Biochemist: What is the target, and where does the binder sit?

Structural biologist: It is a DUF541 domain-containing protein from Alphaproteobacteria, possibly just one domain of it. The site is an exposed strand edge and a neighboring helix. Every structure and effect here comes from prediction, and none is confirmed by experiment.

Biochemist: The target sequence is: MFLRALSAAAVLAALASPAFAGGPAIWVNTSYSVQVPVNGETDTQITDQEKSLKRSMYERAARECDDLKATIALTCQITSINVSTQITRNPGTPSQVYVSANVQMQVTVK

The starting design, a 76-residue minibinder, is: GKIYTDNVEAEAKDEDGTYLYMKHTLPYDDSISPKKIEEIKLEIKKLQLKTLKEEGKYDVKKYEKEIKEFEEKLKQ

Predicted structure:
Amino acid sequence: MFLRALSAAAVLAALASPAFAGGPAIWVNTSYSVQVPVNGETDTQITDQEKSLKRSMYERAARECDDLKATIALTCQITSINVSTQITRNPGTPSQVYVSANVQMQVTVK
Amino acid sequence: GKIYTDNVEAEAKDEDGTYLYMKHTLPYDDSISPKKIEEIKLEIKKLQLKTLKEEGKYDVKKYEKEIKEFEEKLKQ
């Protein structure tokens, strides 16, 4: 319990050095995930679908700070983006491509 | 100080079987007032709705209703 709280709070707060105007700082994590039925039968077709979804997910993640600055944030800096993919193959049901992104940001709120 | 963690989530599924899920996790401390954090959560709900609308294939009526109910609670 304590280890998770310490790792989240301790690592990045000290390294933020944008021009801080006195507004509160928060650590925002955004998770996106999409699960899509496979639309091909060959490994190449499935891998191409996975690559396309992964690219789309990176593009969505990359604009997250702009979206936050339009709504809640005075400043926003992306500190990490992690994207993962998984293909689930099951007999008798359509196979699925699962793609997720986690975006970690340091934000000063308006 | 004590750290709080709030989550704002949205999910949607289309007729093709595509499932979309979003979660914003907001760790904060007592330097942010309870009213301010609720205002932040409302703005994030609106951002999630905008994302769902940009995809163009999701029924957002339920989510729009949830946002309106959230706004009414904040006026009280």

How do they meet?

Structural biologist: The binder's second strand pairs with the target's edge strand, while its helix lies against target residues from Arg60 to Ile72. Each design is compared with the incumbent, the best so far.

Biochemist: What does p.Ser31Lys do to the binder?

Structural biologist: It is computed to be neutral. The loop serine only grazes target Pro24, and lysine finds no lasting partner, so the starting design remains the incumbent.

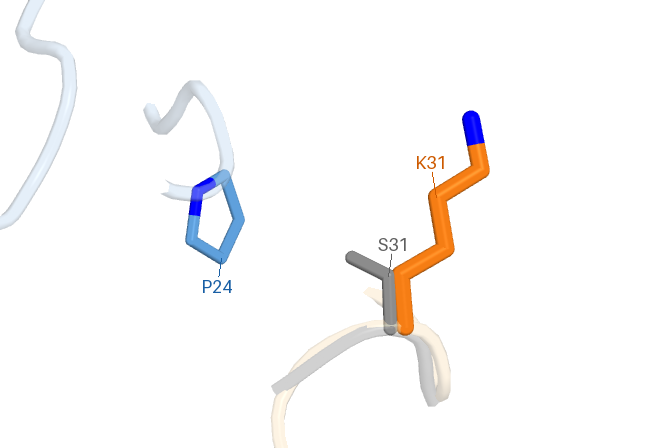
Binder p.Ser31Lys near target Pro24, with the old side chain gray, the new one orange and target residues blue. In every panel, a dashed line is a polar contact in that particular model; only those that persist from model to model count as bonds in the text.

Biochemist: And p.Leu47Ala?

Structural biologist: That is computed to be unfavorable. Leu47, on the binder's helix, rests against target Asp67, whereas alanine makes no stable contact. Binder Ile44 picks up target Ile72, but binder Ile32 loses target Ile26. Leucine's bulk probably helps fill the space between the helices, so it stays.

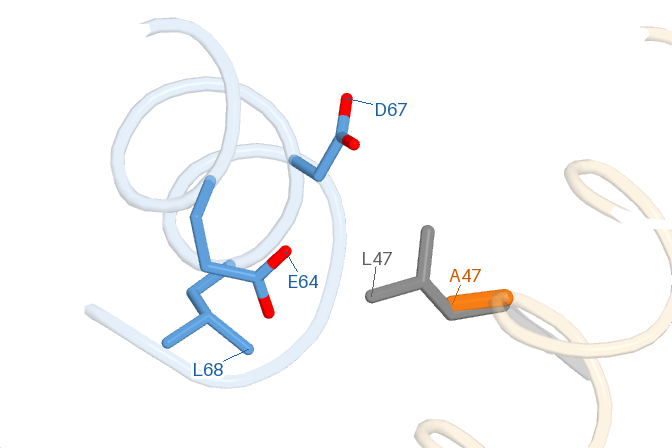
Binder p.Leu47Ala with target Glu64, Asp67 and Leu68.

Biochemist: How about p.Lys23Tyr/p.Glu43Asn?

Structural biologist: The pair is computed to be unfavorable and is dropped. Tyrosine keeps the strand's backbone hydrogen bond to target Ser31, and asparagine still meets target Ile72 from the helix. Binder His24 even gains a hydrogen bond to target Thr30. The contacts explain neither the setback nor which mutation causes it.

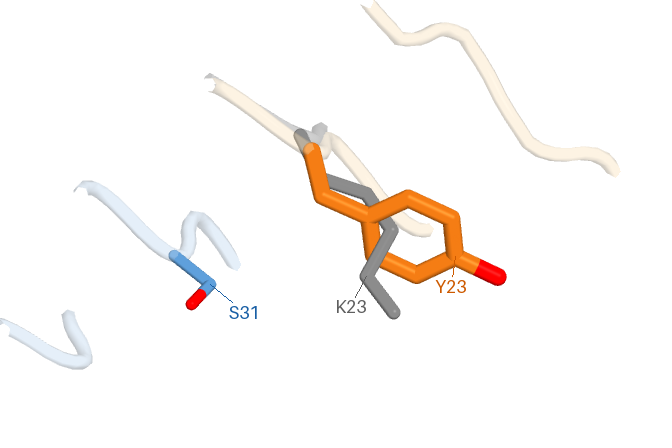
Binder p.Lys23Tyr beside target Ser31.

Biochemist: What comes of p.Thr18Tyr/p.Ile40Tyr?

Structural biologist: The computed outcome is level, so neither is kept. On the strand, Tyr18 turns a glancing contact into packing against target Val36 and Pro37. On the helix, Tyr40 covers target Ile72 and Val109 as isoleucine does, and hydrogen-bonds to the target's Lys110 backbone. But binder Lys36 loses its own bond there, and binder Ile32 leaves target Ile26, so gains and losses may cancel.

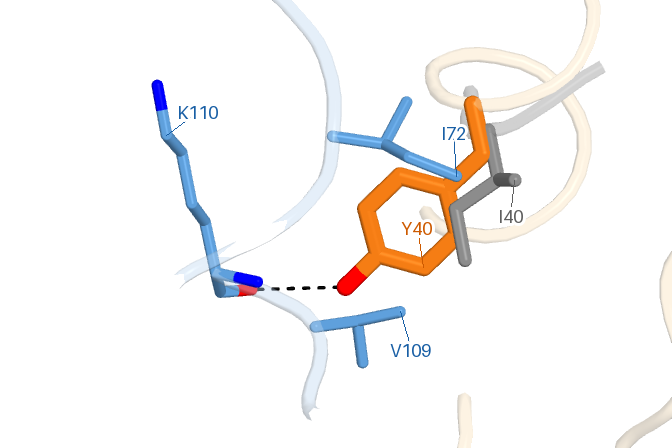
Binder p.Ile40Tyr with target Ile72, Val109 and Lys110.

Biochemist: And p.Tyr21Phe?

Structural biologist: No real change is computed, and the incumbent stands. This strand position bonds to target Ser33 through the backbone with either residue, so tyrosine's hydroxyl appears dispensable.

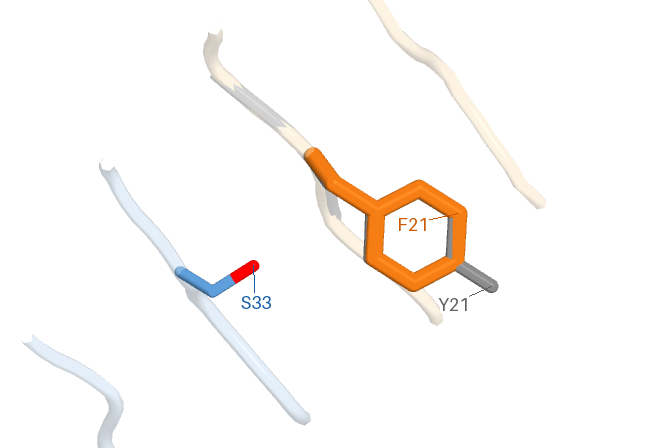
Binder p.Tyr21Phe beside target Ser33.

Biochemist: What about p.Met22Asp/p.Lys50Leu?

Structural biologist: Together they are computed to be unfavorable and are discarded. Like methionine, Asp22 lies against target Tyr32, and it adds a salt bridge to target Arg60. Helix position 50 loses its faint contact with target Asp67. Placing a carboxylate against an aromatic ring may cost more than the bridge returns, though neither mutation is isolated.

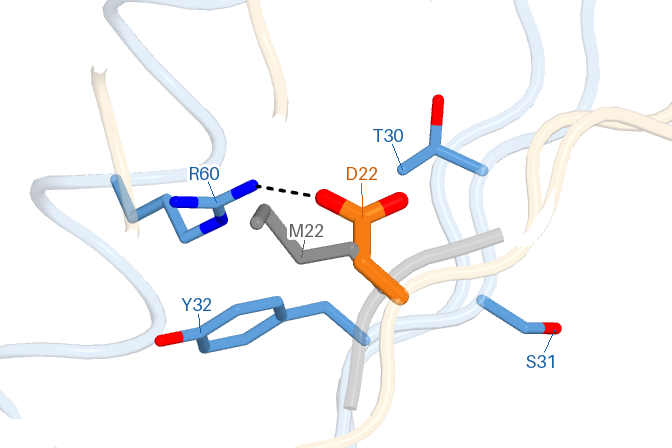
Binder p.Met22Asp with target Thr30, Ser31, Tyr32 and Arg60.

Biochemist: And p.Met22Phe/p.Ile32Val?

Structural biologist: This design is computed to be unfavorable too, so it is set aside. Phe22 keeps the contact with target Tyr32. In the loop, the shorter Val32 holds target Pro24 but loses target Ile26. That loss also occurs in a neutral design, so a poor fit of the rigid ring is plausible, but either mutation could be responsible.

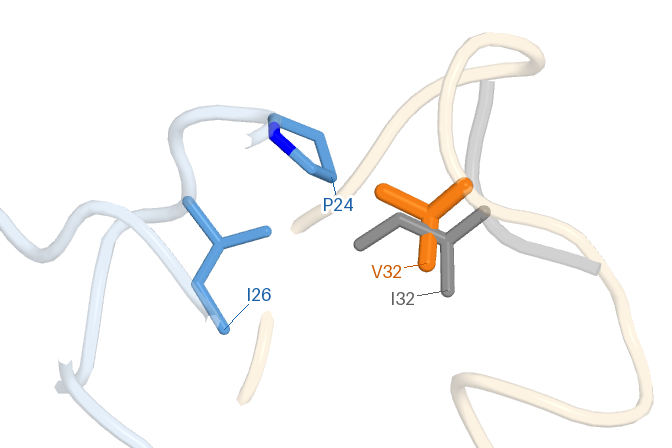
Binder p.Ile32Val with target Pro24 and Ile26.

Biochemist: How does p.Tyr19Met/p.Lys50Glu fare?

Structural biologist: It is computed to be neutral and is not adopted. Met19 preserves the strand's backbone bond to target Gln35, which needs no aromatic ring. Glu50 gives up lysine's marginal contact with target Asp67, suggesting that contact matters little.

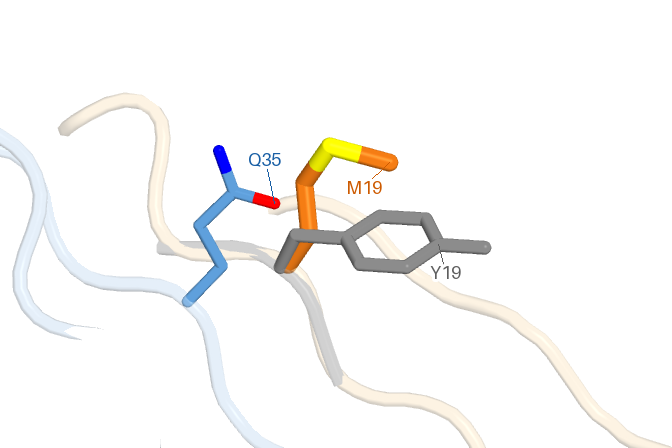
Binder p.Tyr19Met beside target Gln35.

Biochemist: What does p.Met22Ile do?

Structural biologist: This mutation is computed to be favorable, and the design becomes the incumbent. Isoleucine meets target Tyr32 just as methionine does. Elsewhere, binder His24 gains a hydrogen bond to target Thr30, binder Glu54 forms a salt bridge with target Arg60, and binder Glu55 settles against that arginine, although binder Ile32 loses target Ile26. Isoleucine is nonpolar and β-branched, so it may steady the strand while fitting beside the ring.

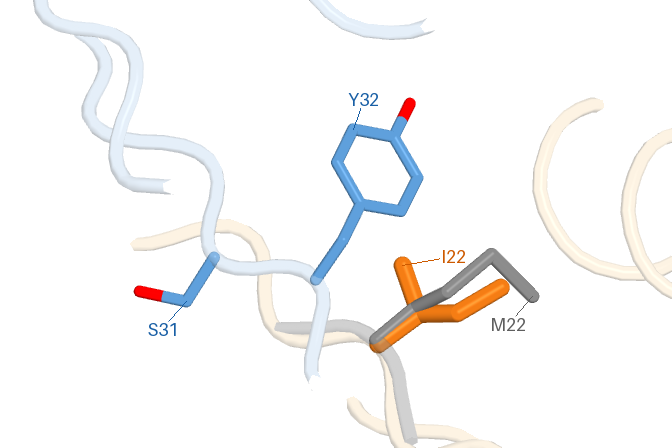
Binder p.Met22Ile with target Ser31 and Tyr32.

Biochemist: And p.Tyr21Arg/p.Lys23Gln?

Structural biologist: The computed effect is negligible, leaving the incumbent in place. The backbone bonds to target Ser33 and Ser31 both survive. Tyrosine's packing against target Ser33 goes, as does binder Glu55's against target Arg60. These two strand positions seem to work mainly through their backbone.

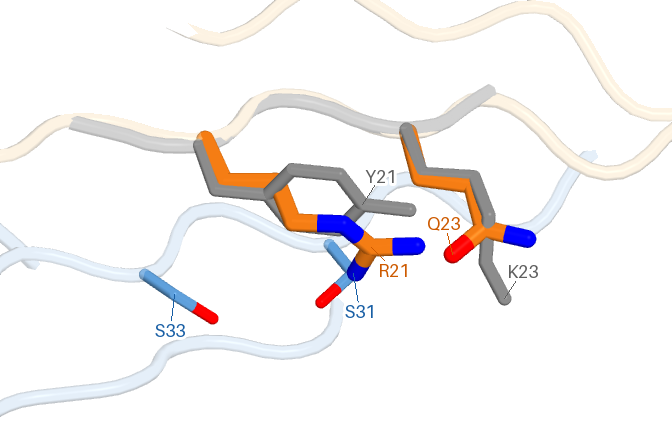
Binder p.Tyr21Arg/p.Lys23Gln with target Ser31 and Ser33.

Biochemist: What about p.Ile32Leu/p.Glu43Leu?

Structural biologist: They are computed to be neutral and are not retained. Leu32 lets go of target Pro24, while Leu43 extends the helix's contact from target Ile72 to Thr71 as well. Nonpolar coverage gained in one place may offset that lost in the other.

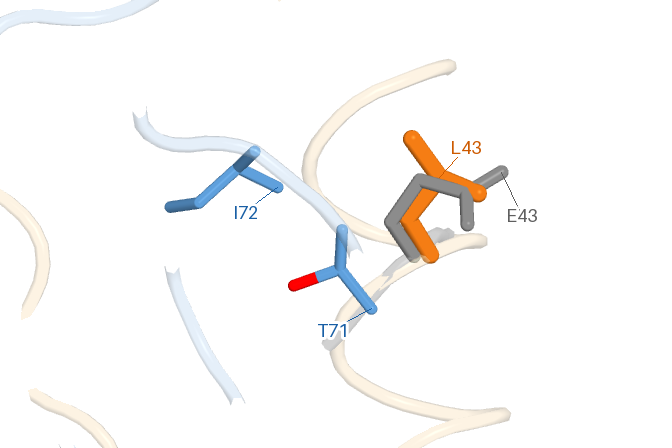
Binder p.Glu43Leu with target Thr71 and Ile72.

Biochemist: And p.Thr18Leu/p.His24Lys?

Structural biologist: That combination is computed to be strongly unfavorable and is rejected. Leu18 turns a light touch into packing against target Val36. Lys24 still lies against target Thr30, but trades histidine's hydrogen bonds to target Thr30 and Glu64 for a salt bridge with Glu64. Since position 18 tolerates tyrosine in another design, I suspect the loss of histidine, whose compact ring can link the target's strand and helix. The pair cannot prove it.

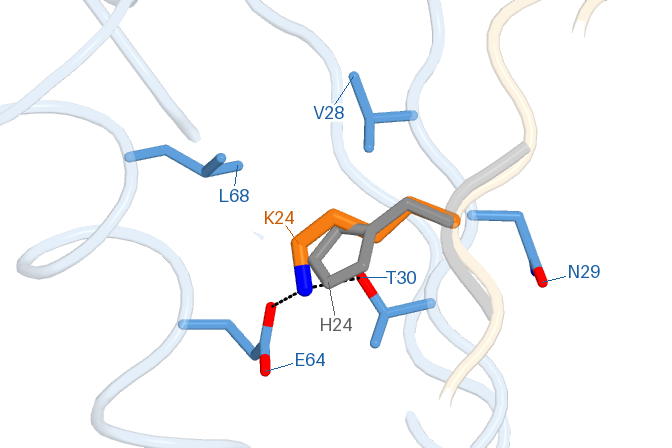
Binder p.His24Lys with target Val28, Asn29, Thr30, Glu64 and Leu68.

Biochemist: What happens with p.Ser31Ile?

Structural biologist: Nothing much changes in the computed outcome, so serine stays. Isoleucine loses the slight contact with target Pro24 and, like lysine, finds no other. This loop position seems peripheral.

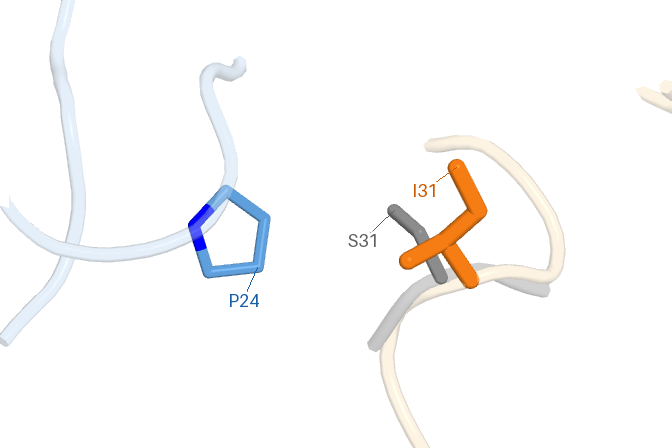
Binder p.Ser31Ile near target Pro24.

Biochemist: And p.Asp16Val/p.Tyr21Leu?

Structural biologist: The pair is computed to be neutral, and the incumbent holds. Loop position 16 only skims target Pro37 with either residue. Leu21 loses tyrosine's packing against target Ser33 but keeps the backbone bond, which again seems sufficient.

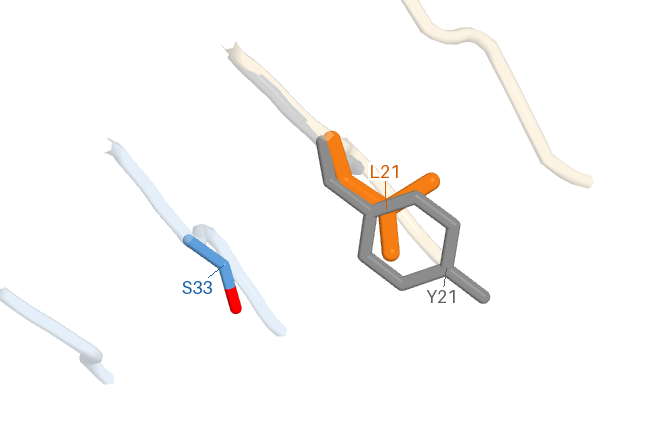
Binder p.Tyr21Leu beside target Ser33.

Biochemist: How about p.Thr25Pro/p.Glu54Arg?

Structural biologist: This design is computed to be very unfavorable, and neither mutation survives. Proline has no amide hydrogen, and the strand's backbone bonding to target Asn29 gives way to mere contact. Binder His24 loses its bond to target Thr30, and binder Leu26 and Ile32 leave target Val28 and Pro24. On the helix, Arg54 swaps glutamate's salt bridge with target Arg60 for one with Asp67, but sits near the like-charged Arg63. Disrupted pairing and repulsion could both contribute.

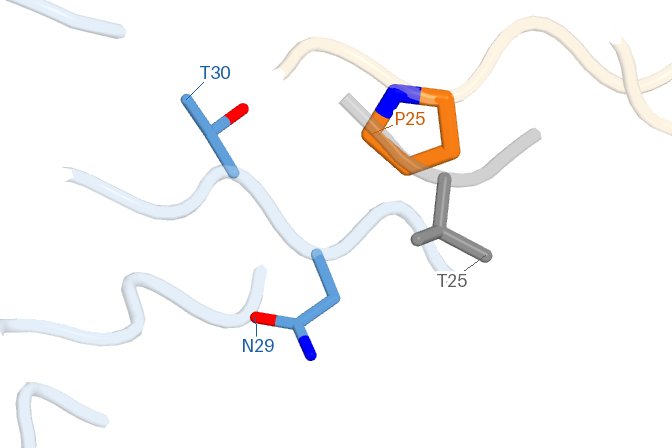
Binder p.Thr25Pro with target Asn29 and Thr30.

Biochemist: And p.Pro27Ile/p.Ser33Thr?

Structural biologist: These are computed to be favorable, giving a new incumbent. Ile27 keeps proline's contact with target Trp27 and adds backbone hydrogen bonding to it. Binder Tyr28 and Ile32 now both meet target Ile26, although binder Glu54 loses its bridge to target Arg60. Loop position 33 has no lasting target contact before or after. Freeing an amide to extend the strand pairing is the likelier cause, but the mutations are not separated.

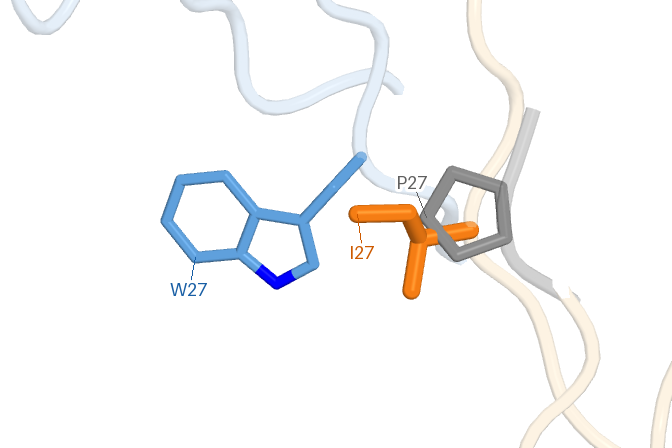
Binder p.Pro27Ile beside target Trp27.

Biochemist: Which design is best overall?

Structural biologist: The one carrying p.Met22Ile/p.Pro27Ile/p.Ser33Thr. It is computed to be favorable relative to the start, and its interface is predicted with confidence.

Its sequence is: GKIYTDNVEAEAKDEDGTYLYIKHTLIYDDSITPKKIEEIKLEIKKLQLKTLKEEGKYDVKKYEKEIKEFEEKLKQ

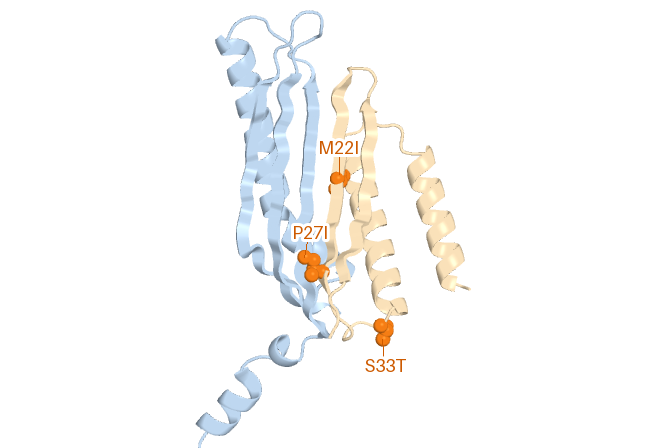
The final complex, with the target pale blue, the binder pale orange and side chains that differ from the start as orange spheres.

Biochemist: So what does this target want from a binder?

Structural biologist: The predictions favor an unbroken strand, with binder positions 19, 21, 23, 25 and 27 bonding through the backbone to target Gln35, Ser33, Ser31, Asn29 and Trp27. Positions 19 and 21 accept varied side chains, but proline at 25 or 27 is best avoided. Between those bonds, they favor isoleucine at 22 against target Tyr32 and histidine at 24 between target Thr30 and Glu64, with Leu26 covering target Val28.

On the binder's helix, they favor leucine's bulk at 47, while a large hydrophobic residue at 40 covers target Ile72 and Val109, and glutamates at 54 and 55 complement the target's arginines. Substitutions at binder positions 16 and 31 offer little. Designs with aspartate or phenylalanine at 22, lysine at 24 or arginine at 54 all fare worse, though each carries another mutation. Several of them gain a salt bridge, so a new charge pair alone is no reason to expect tighter binding.